Scientist: An arginine juts from a strand of our target, an RNA-binding S4 domain-containing protein from Acetobacteraceae, with both an acidic and a basic nanobody residue beside it.

The target sequence is: MAEGGEDRDWQRLDKWLWCARVAKTRAACSRMVEAGSVRINRQPTDKPHARLRPGDVLTLALGSPERGSVRIWRVLALGGRRGPASEARGLFEDLSAPPPSQQG

The starting nanobody is: EVQLVESGGGLVQPGGSLTLSCAASGSLANVLLMAWYRQAPGKKRELVAGIYGDGKPVYMDSVKGRFTISRDNAKNSVYLQMNSLRAEDTAVYYCAAFIFRGSDPSSYWGQGTLVTVSS

A model of the two together, with the target as the first chain:
Amino acid sequence: MAEGGEDRDWQRLDKWLWCARVAKTRAACSRMVEAGSVRINRQPTDKPHARLRPGDVLTLALGSPERGSVRIWRVLALGGRRGPASEARGLFEDLSAPPPSQQG
Amino acid sequence: EVQLVESGGGLVQPGGSLTLSCAASGSLANVLLMAWYRQAPGKKRELVAGIYGDGKPVYMDSVKGRFTISRDNAKNSVYLQMNSLRAEDTAVYYCAAFIFRGSDPSSYWGQGTLVTVSS
């Protein structure tokens, strides 16, 4: 679609995941969604074009013991492009991280 | 406001079993995920098992077939049955709840319960 989505408050799930650097390619992000690895808020989805908005909460089932098998992210902003990792970290808040009381 | 209290940790021999309990105070409506995490000394906290609001479980690969997560809504509690325990399961285990309160997601964490698997 050449339609300008910049004025909308939503973005395709697969594009957002790619902008957030969840997987290396758009195709890998789409396959992840189609495999049922993503829930928006509480609802599972298998649609890479599902609409994602700031404030939505993603549950990502990643399946790796080293990274943990589920991450809970709040969407903070829509992705404009796939930028560096520091830009990607600004797209979400990791709610599955422990509270910041561990500084000791 | 939700408070989580873990119990059931202790010392157990390899091959043994242990049941962890997590009692919640407050409303657990609109659950995104109830989960058990663990943290061994010097390691990052990792997800062990989770249960979605619709009851579907998810497990890290190394515990599949050995651990079972369950939820008892009447008791407002989540359980982790741990069988065939190994030394590498030694960690502090934390209960976590990720819930949707109105339009805002919230996370709640317990203080942890120690599981030691040792001869």

Colleague: That is the target's Arg39, numbering each chain sequentially rather than by an antibody scheme. Every structure here, and every gain, loss or lack of change, is computed rather than measured.

Scientist: What does the swap Ser103Arg do in the binder's CDR3 loop?

Colleague: Predicted binding stays about the same. Neither serine nor arginine keeps a steady contact with the target, and the starting design remains the best design so far.

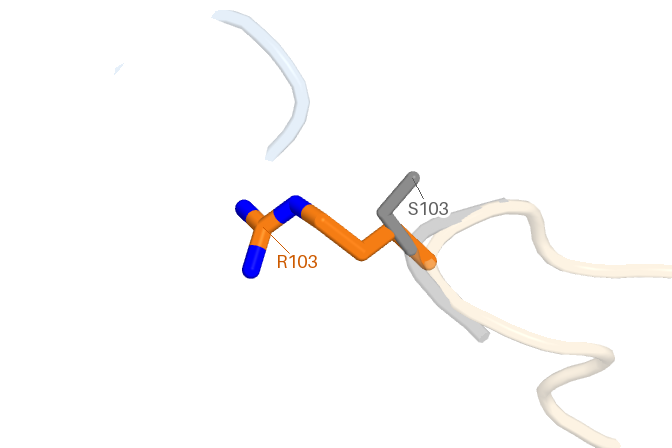
Ser103Arg, with the old side chain gray and the new one orange; target residues, blue in close-ups, are too distant to be drawn here. Only one of the repeated predictions is pictured each time, with dashes for its possible hydrogen bonds; the text follows the consensus of the predictions, so the two can differ.

Scientist: And Asp54Gln, in CDR2?

Colleague: The modelled interaction gets much weaker. Asp54 forms a salt bridge with the target's Arg39, and the variant has no reliable placement on the target. Glutamine can hydrogen-bond but is longer and neutral, so losing the charge pair is the likely cause.

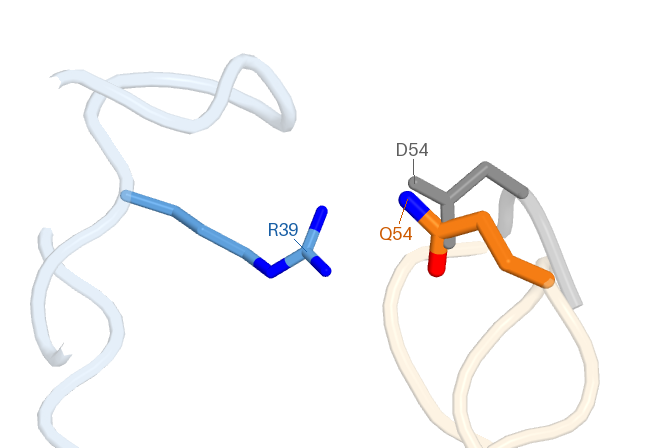
Asp54Gln beside the target's Arg39.

Scientist: What about Leu32Phe, in CDR1?

Colleague: It is predicted to impair binding. Leu32 rests against the target's Arg42 and Val57, while the ring's position is uncertain. Both side chains are hydrophobic, which suggests a problem of size or shape.

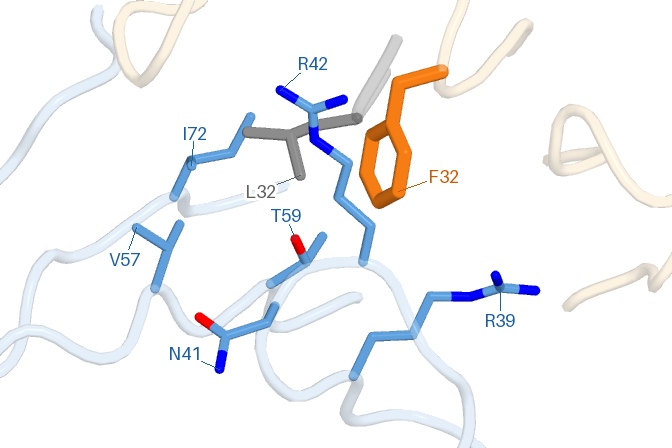
Leu32Phe among the target's Arg39, Asn41, Arg42, Val57, Thr59 and Ile72.

Scientist: Suppose Val31Asp in CDR1, Tyr52Thr in CDR2 and Ser107Trp in CDR3 come together?

Colleague: The modelled interface deteriorates sharply. Beforehand, Tyr52 lies against the target's Arg39 and Thr59, while Val31 and Ser107 only graze its Arg42 and Leu95, respectively. Threonine would cover less surface than a ring, but with no dependable structure, the blame cannot be divided among the swaps.

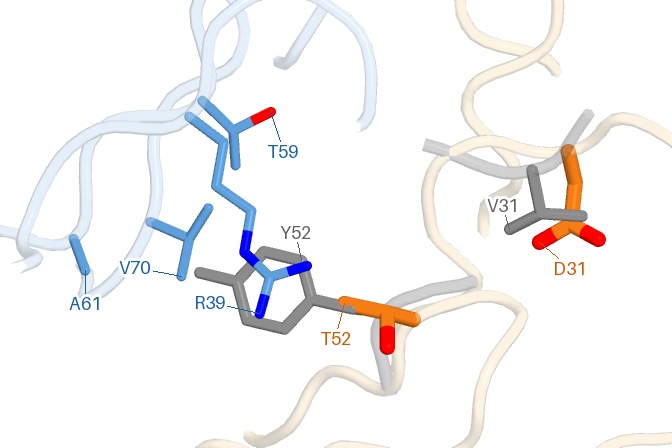
Tyr52Thr and Val31Asp laid onto the earlier design's pose, with the target's Arg39, Thr59, Ala61 and Val70.

Scientist: How does Asp54Gln fare alongside Lys56Tyr and Ser107Leu?

Colleague: That variant is predicted to bind far more weakly, and its arrangement is unresolved. Lys56 in CDR2 puts a positive charge near the target's Arg39, so tyrosine might relieve repulsion. Any such benefit appears too small to rescue a variant lacking the Asp54 salt bridge.

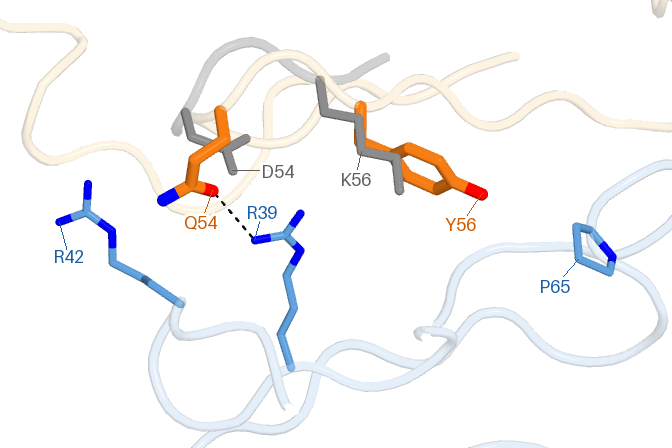
Asp54Gln and Lys56Tyr with the target's Arg39, Arg42 and Pro65.

Scientist: What happens with Ser107Tyr alone?

Colleague: The modelled interaction gets weaker. Serine just brushes the target's Leu95, and the tyrosine variant cannot be placed with confidence. A rigid ring may fit poorly there, though so light a contact explains little.

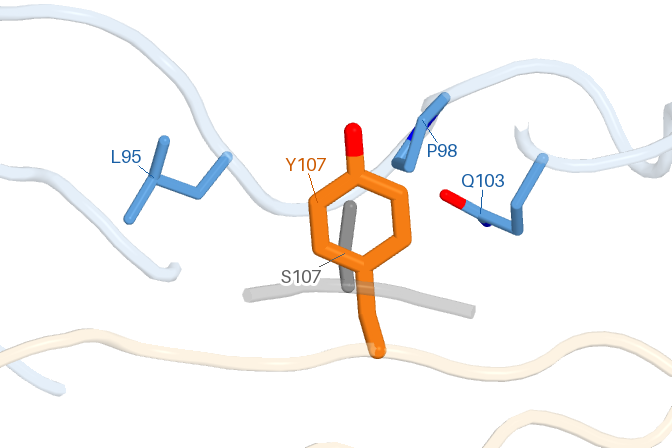
Ser107Tyr near the target's Leu95, Pro98 and Gln103.

Scientist: And Asn30Asp in CDR1, with Gly53Asp in CDR2 and Ser107Pro?

Colleague: Together they are predicted to impair binding severely. Asn30 hydrogen-bonds to the target's Arg42 and lies against it, Gly53 has no steady partner, and the new contacts are unknown. Removing glycine and adding proline both restrict the backbone, so distorted loops are one possibility.

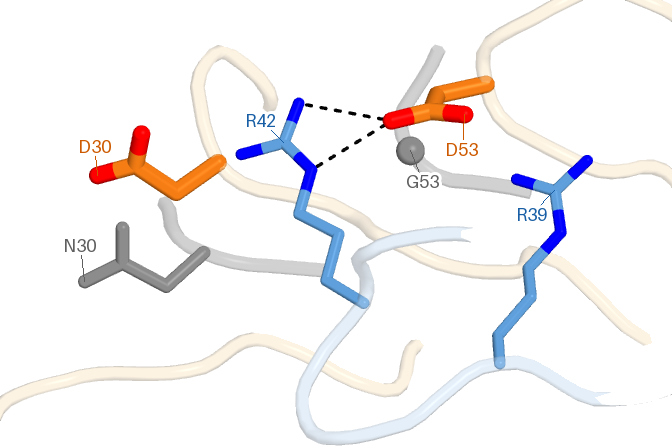
Asn30Asp and Gly53Asp with the target's Arg39 and Arg42.

Scientist: What comes of Val58Met in CDR2, plus Pro105Tyr and Ser107Phe in CDR3?

Colleague: Binding is predicted to be weaker. Val58 originally meets the target's Val70, and Pro105 nestles against its Val57, Arg74 and Leu95. All three replacements are larger and might crowd the interface, but no trustworthy pose emerges to show that.

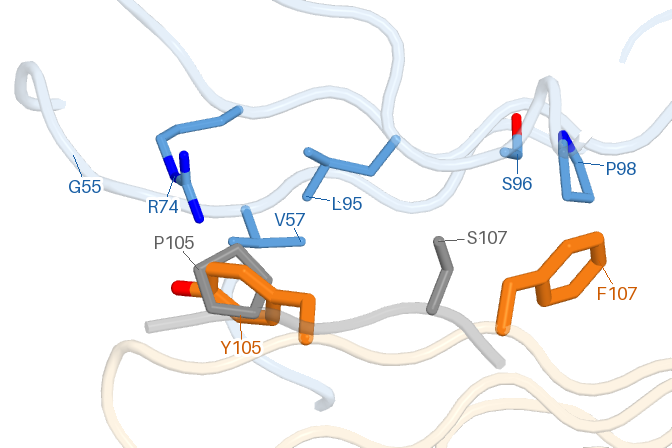
Pro105Tyr and Ser107Phe with target residues including Val57, Arg74, Leu95 and Pro98.

Scientist: How about Phe98Arg, in CDR3?

Colleague: The modelled interface deteriorates greatly. Phe98 presses against the target's Ile72, Leu95 and Ser96, and with arginine the binder finds no convincing position. This largely nonpolar patch probably offers little to compensate for burying a charge.

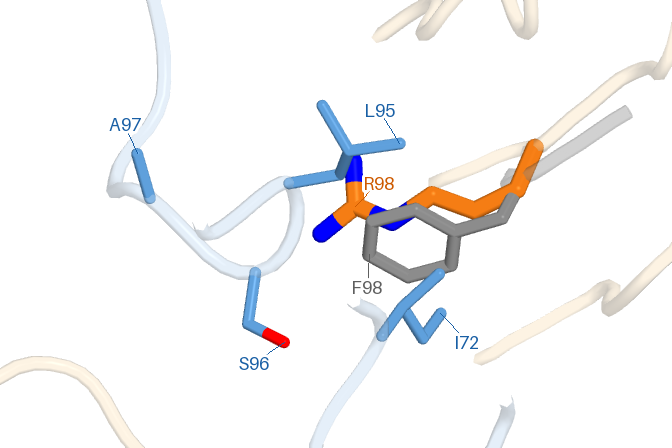
Phe98Arg beside the target's Ile72, Leu95, Ser96 and Ala97.

Scientist: What if Asp54Tyr and Lys56Tyr accompany Phe100Gln, in CDR3?

Colleague: The variant is predicted to bind much more weakly, with its geometry left in doubt. It gives up the salt bridge to the target's Arg39 and the ring that covers the target's Asn41 and Val57. Either loss could matter.

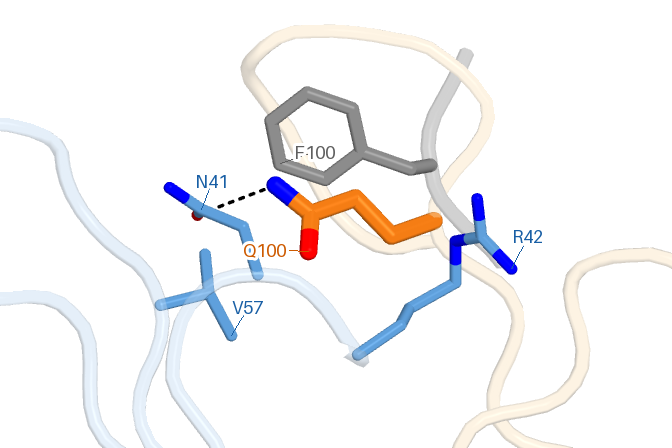
Phe100Gln with the target's Asn41, Arg42 and Val57.

Scientist: And Asn30Asp, Tyr52Phe and Ser107Arg together?

Colleague: The modelled interaction is about as strong as before, so the starting design stays. Asp30 makes a salt bridge and a backbone hydrogen bond with the target's Arg42, and Phe52 keeps tyrosine's contacts. Arg107 lies along the target's Leu95 and hydrogen-bonds to its backbone, so a long side chain can fit there. However, Leu32 loses contact with the target's Val57, perhaps offsetting the gains.

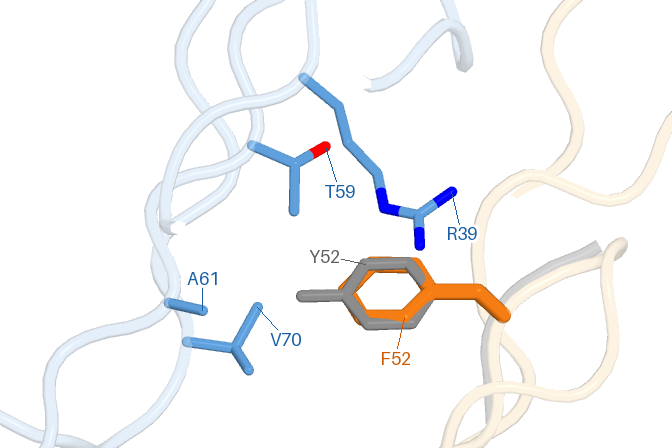
Tyr52Phe with the target's Arg39, Thr59, Ala61 and Val70.

Scientist: What do Asp54Gln, Val58Asp and Phe100Tyr give?

Colleague: A far weaker modelled interaction, without a settled pose. The salt bridge goes again, a charge replaces the valine touching the target's Val70, and the ring by its Asn41 and Val57 gains a hydroxyl. Asp54Gln is very damaging alone, so this says little about the other two.

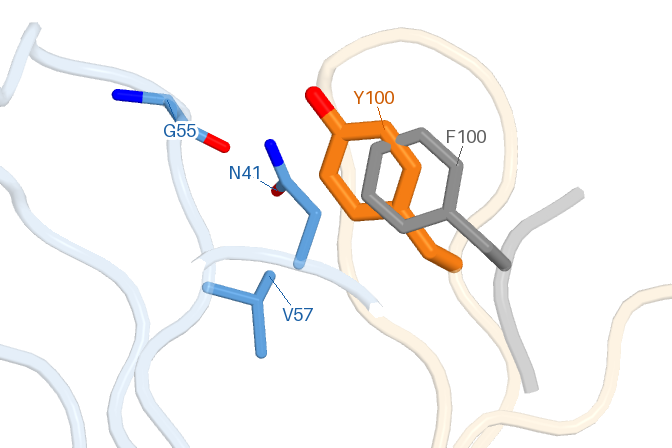
Phe100Tyr laid onto the earlier design's pose, with the target's Asn41, Gly55 and Val57.

Scientist: What about Met34Leu, in CDR1?

Colleague: It is predicted to bind much more tightly and becomes the best design so far, so Leu34 is carried forward. Neither side chain steadily touches the target, so direct contacts don't explain the gain. This position usually points into a nanobody's core, where leucine might help support the binding loops.

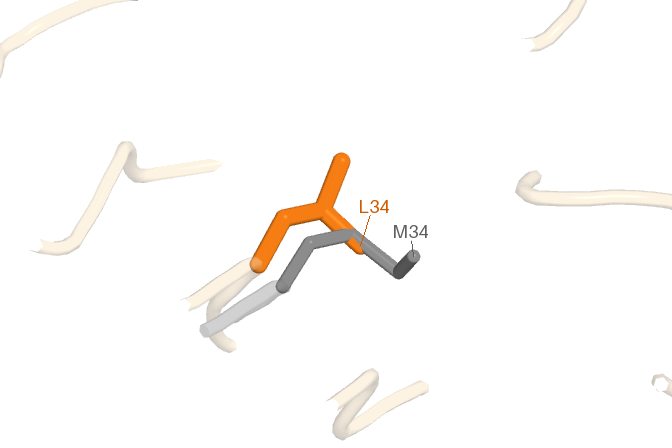
Met34Leu, with no target residue close enough to be drawn.

Scientist: On that background, what do Val31Thr, Phe98Leu and the CDR3 swap Asp104Glu do?

Colleague: The modelled interface deteriorates badly. In the Leu34 design, Val31 has a backbone hydrogen bond to the target's Arg42, which Thr31 hardly reaches. Phe98 contacts the target's Ile72 and Ser96, whereas Leu98 keeps only Ile72. Glu104 preserves aspartate's salt bridge to the target's Arg74, but framework Leu47 loses the target's Ser69. These losses may add up, though no swap is isolated.

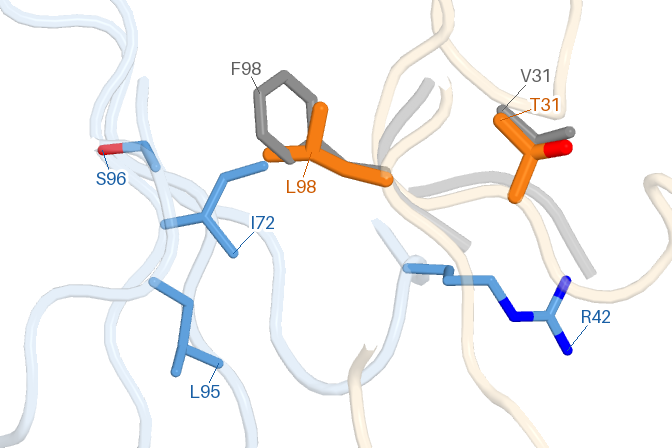
Phe98Leu and Val31Thr with the target's Arg42, Ile72, Leu95 and Ser96.

Scientist: And Tyr52Phe by itself?

Colleague: Predicted binding is essentially unchanged, and the swap is not kept. Either ring sits against the target's Arg39 and Thr59, suggesting that the hydroxyl contributes little.

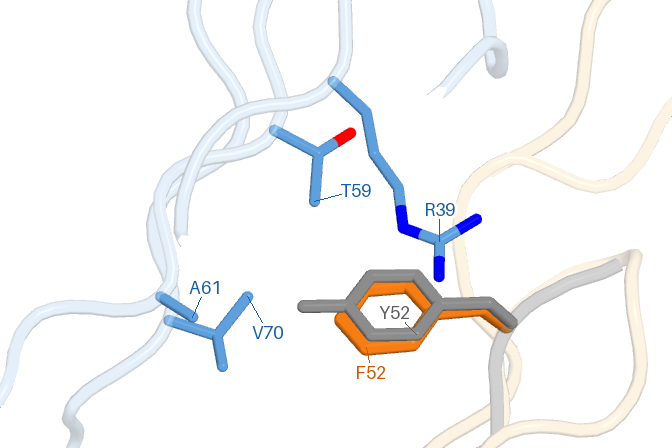
Tyr52Phe beside the target's Arg39, Thr59, Ala61 and Val70.

Scientist: How does Leu32Phe behave with Leu34 present?

Colleague: It is predicted to impair binding greatly against the best design so far. Here Leu32 fits against the target's Arg42, Val57 and Ile72, while the phenylalanine variant again has no clear placement. Losses on both backgrounds suggest that this spot suits a branched side chain better than a broad ring.

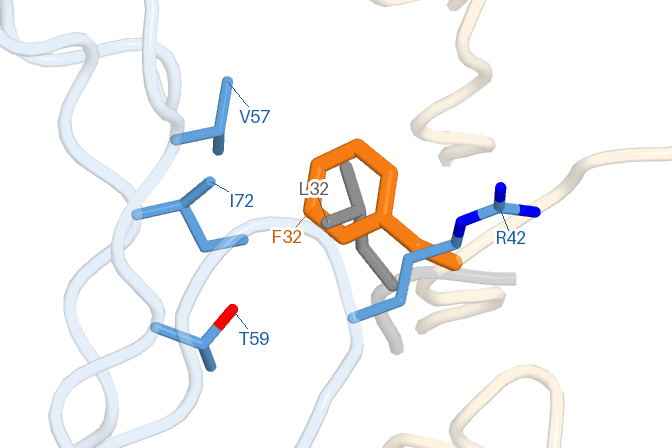
Leu32Phe among the target's Arg42, Val57, Thr59 and Ile72.

Scientist: What about combining Tyr52Phe, Ser103Arg and Pro105Leu?

Colleague: The modelled interface improves, and all three swaps are kept. Phe52 retains the target's Arg39 and Thr59. Where Ser103 has no steady contact, Arg103 skims the target from Pro54 to Val57, and at Arg74. Leu105 keeps proline's contacts with the target's Val57 and Leu95, but not Arg74.

Elsewhere, Asn30 gains a hydrogen bond to the target's Arg42, while Leu32 loses the target's Val57 and Leu33 loses its Val70 and Ile72. Tyr52Phe and Ser103Arg are each neutral alone, which points toward Pro105Leu, but that swap never appears alone, and the Ser103Arg result comes from the starting background. The credit stays with the combination.

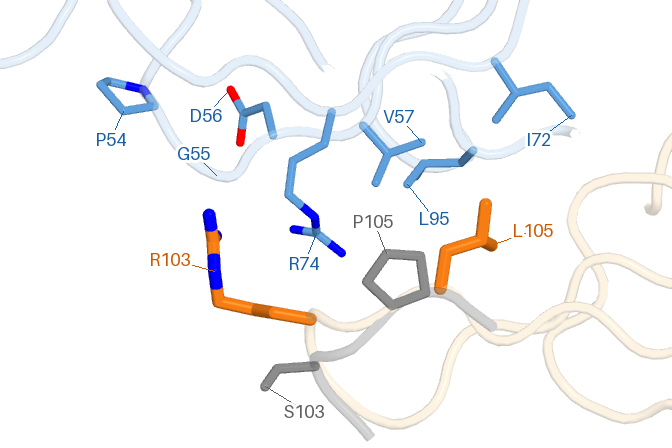
Pro105Leu and Ser103Arg with target residues including Pro54, Asp56, Val57, Arg74 and Leu95.

Scientist: Which design is best overall?

Colleague: The one carrying Met34Leu, Tyr52Phe, Ser103Arg and Pro105Leu. It is predicted to bind far more tightly than the start, with a confidently modelled interface.

Its sequence is: EVQLVESGGGLVQPGGSLTLSCAASGSLANVLLLAWYRQAPGKKRELVAGIFGDGKPVYMDSVKGRFTISRDNAKNSVYLQMNSLRAEDTAVYYCAAFIFRGRDLSSYWGQGTLVTVSS

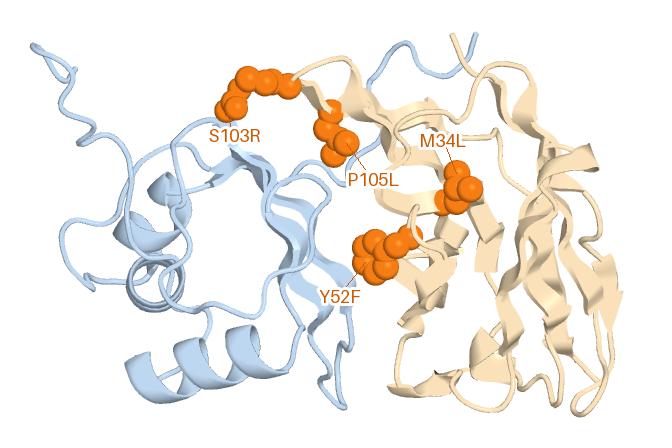
The whole final complex, with the target pale blue, the binder pale orange and the side chains that differ from the start as orange spheres.

Scientist: So what does this target want from a binder?

Colleague: The predictions favor polar partners for its arginines. The binder's Asp54 pairs with the target's Arg39, Asp104 pairs with its Arg74, and Asn30 hydrogen-bonds to its Arg42. Of these, only Asp54 is supported by a single swap.

They also favor well-fitted hydrophobic side chains: Leu32 against the target's Arg42 and Ile72, Phe98 on its Ile72 and Ser96, and tyrosine or phenylalanine at binder position 52 over its Arg39 and Thr59. Phe100 and Leu105 cover the target's Val57, and Val58 meets its Val70, although those binder positions change only in combinations. Framework Leu47 also touches the target's Val70, and Arg45 and Trp109 its Pro98. Away from the contacts, leucine is strongly preferred to methionine at binder position 34.

The changes to avoid in the binder, according to the predictions, are neutralizing Asp54, putting a charge in place of Phe98, and introducing an aromatic ring at position 32 or 107.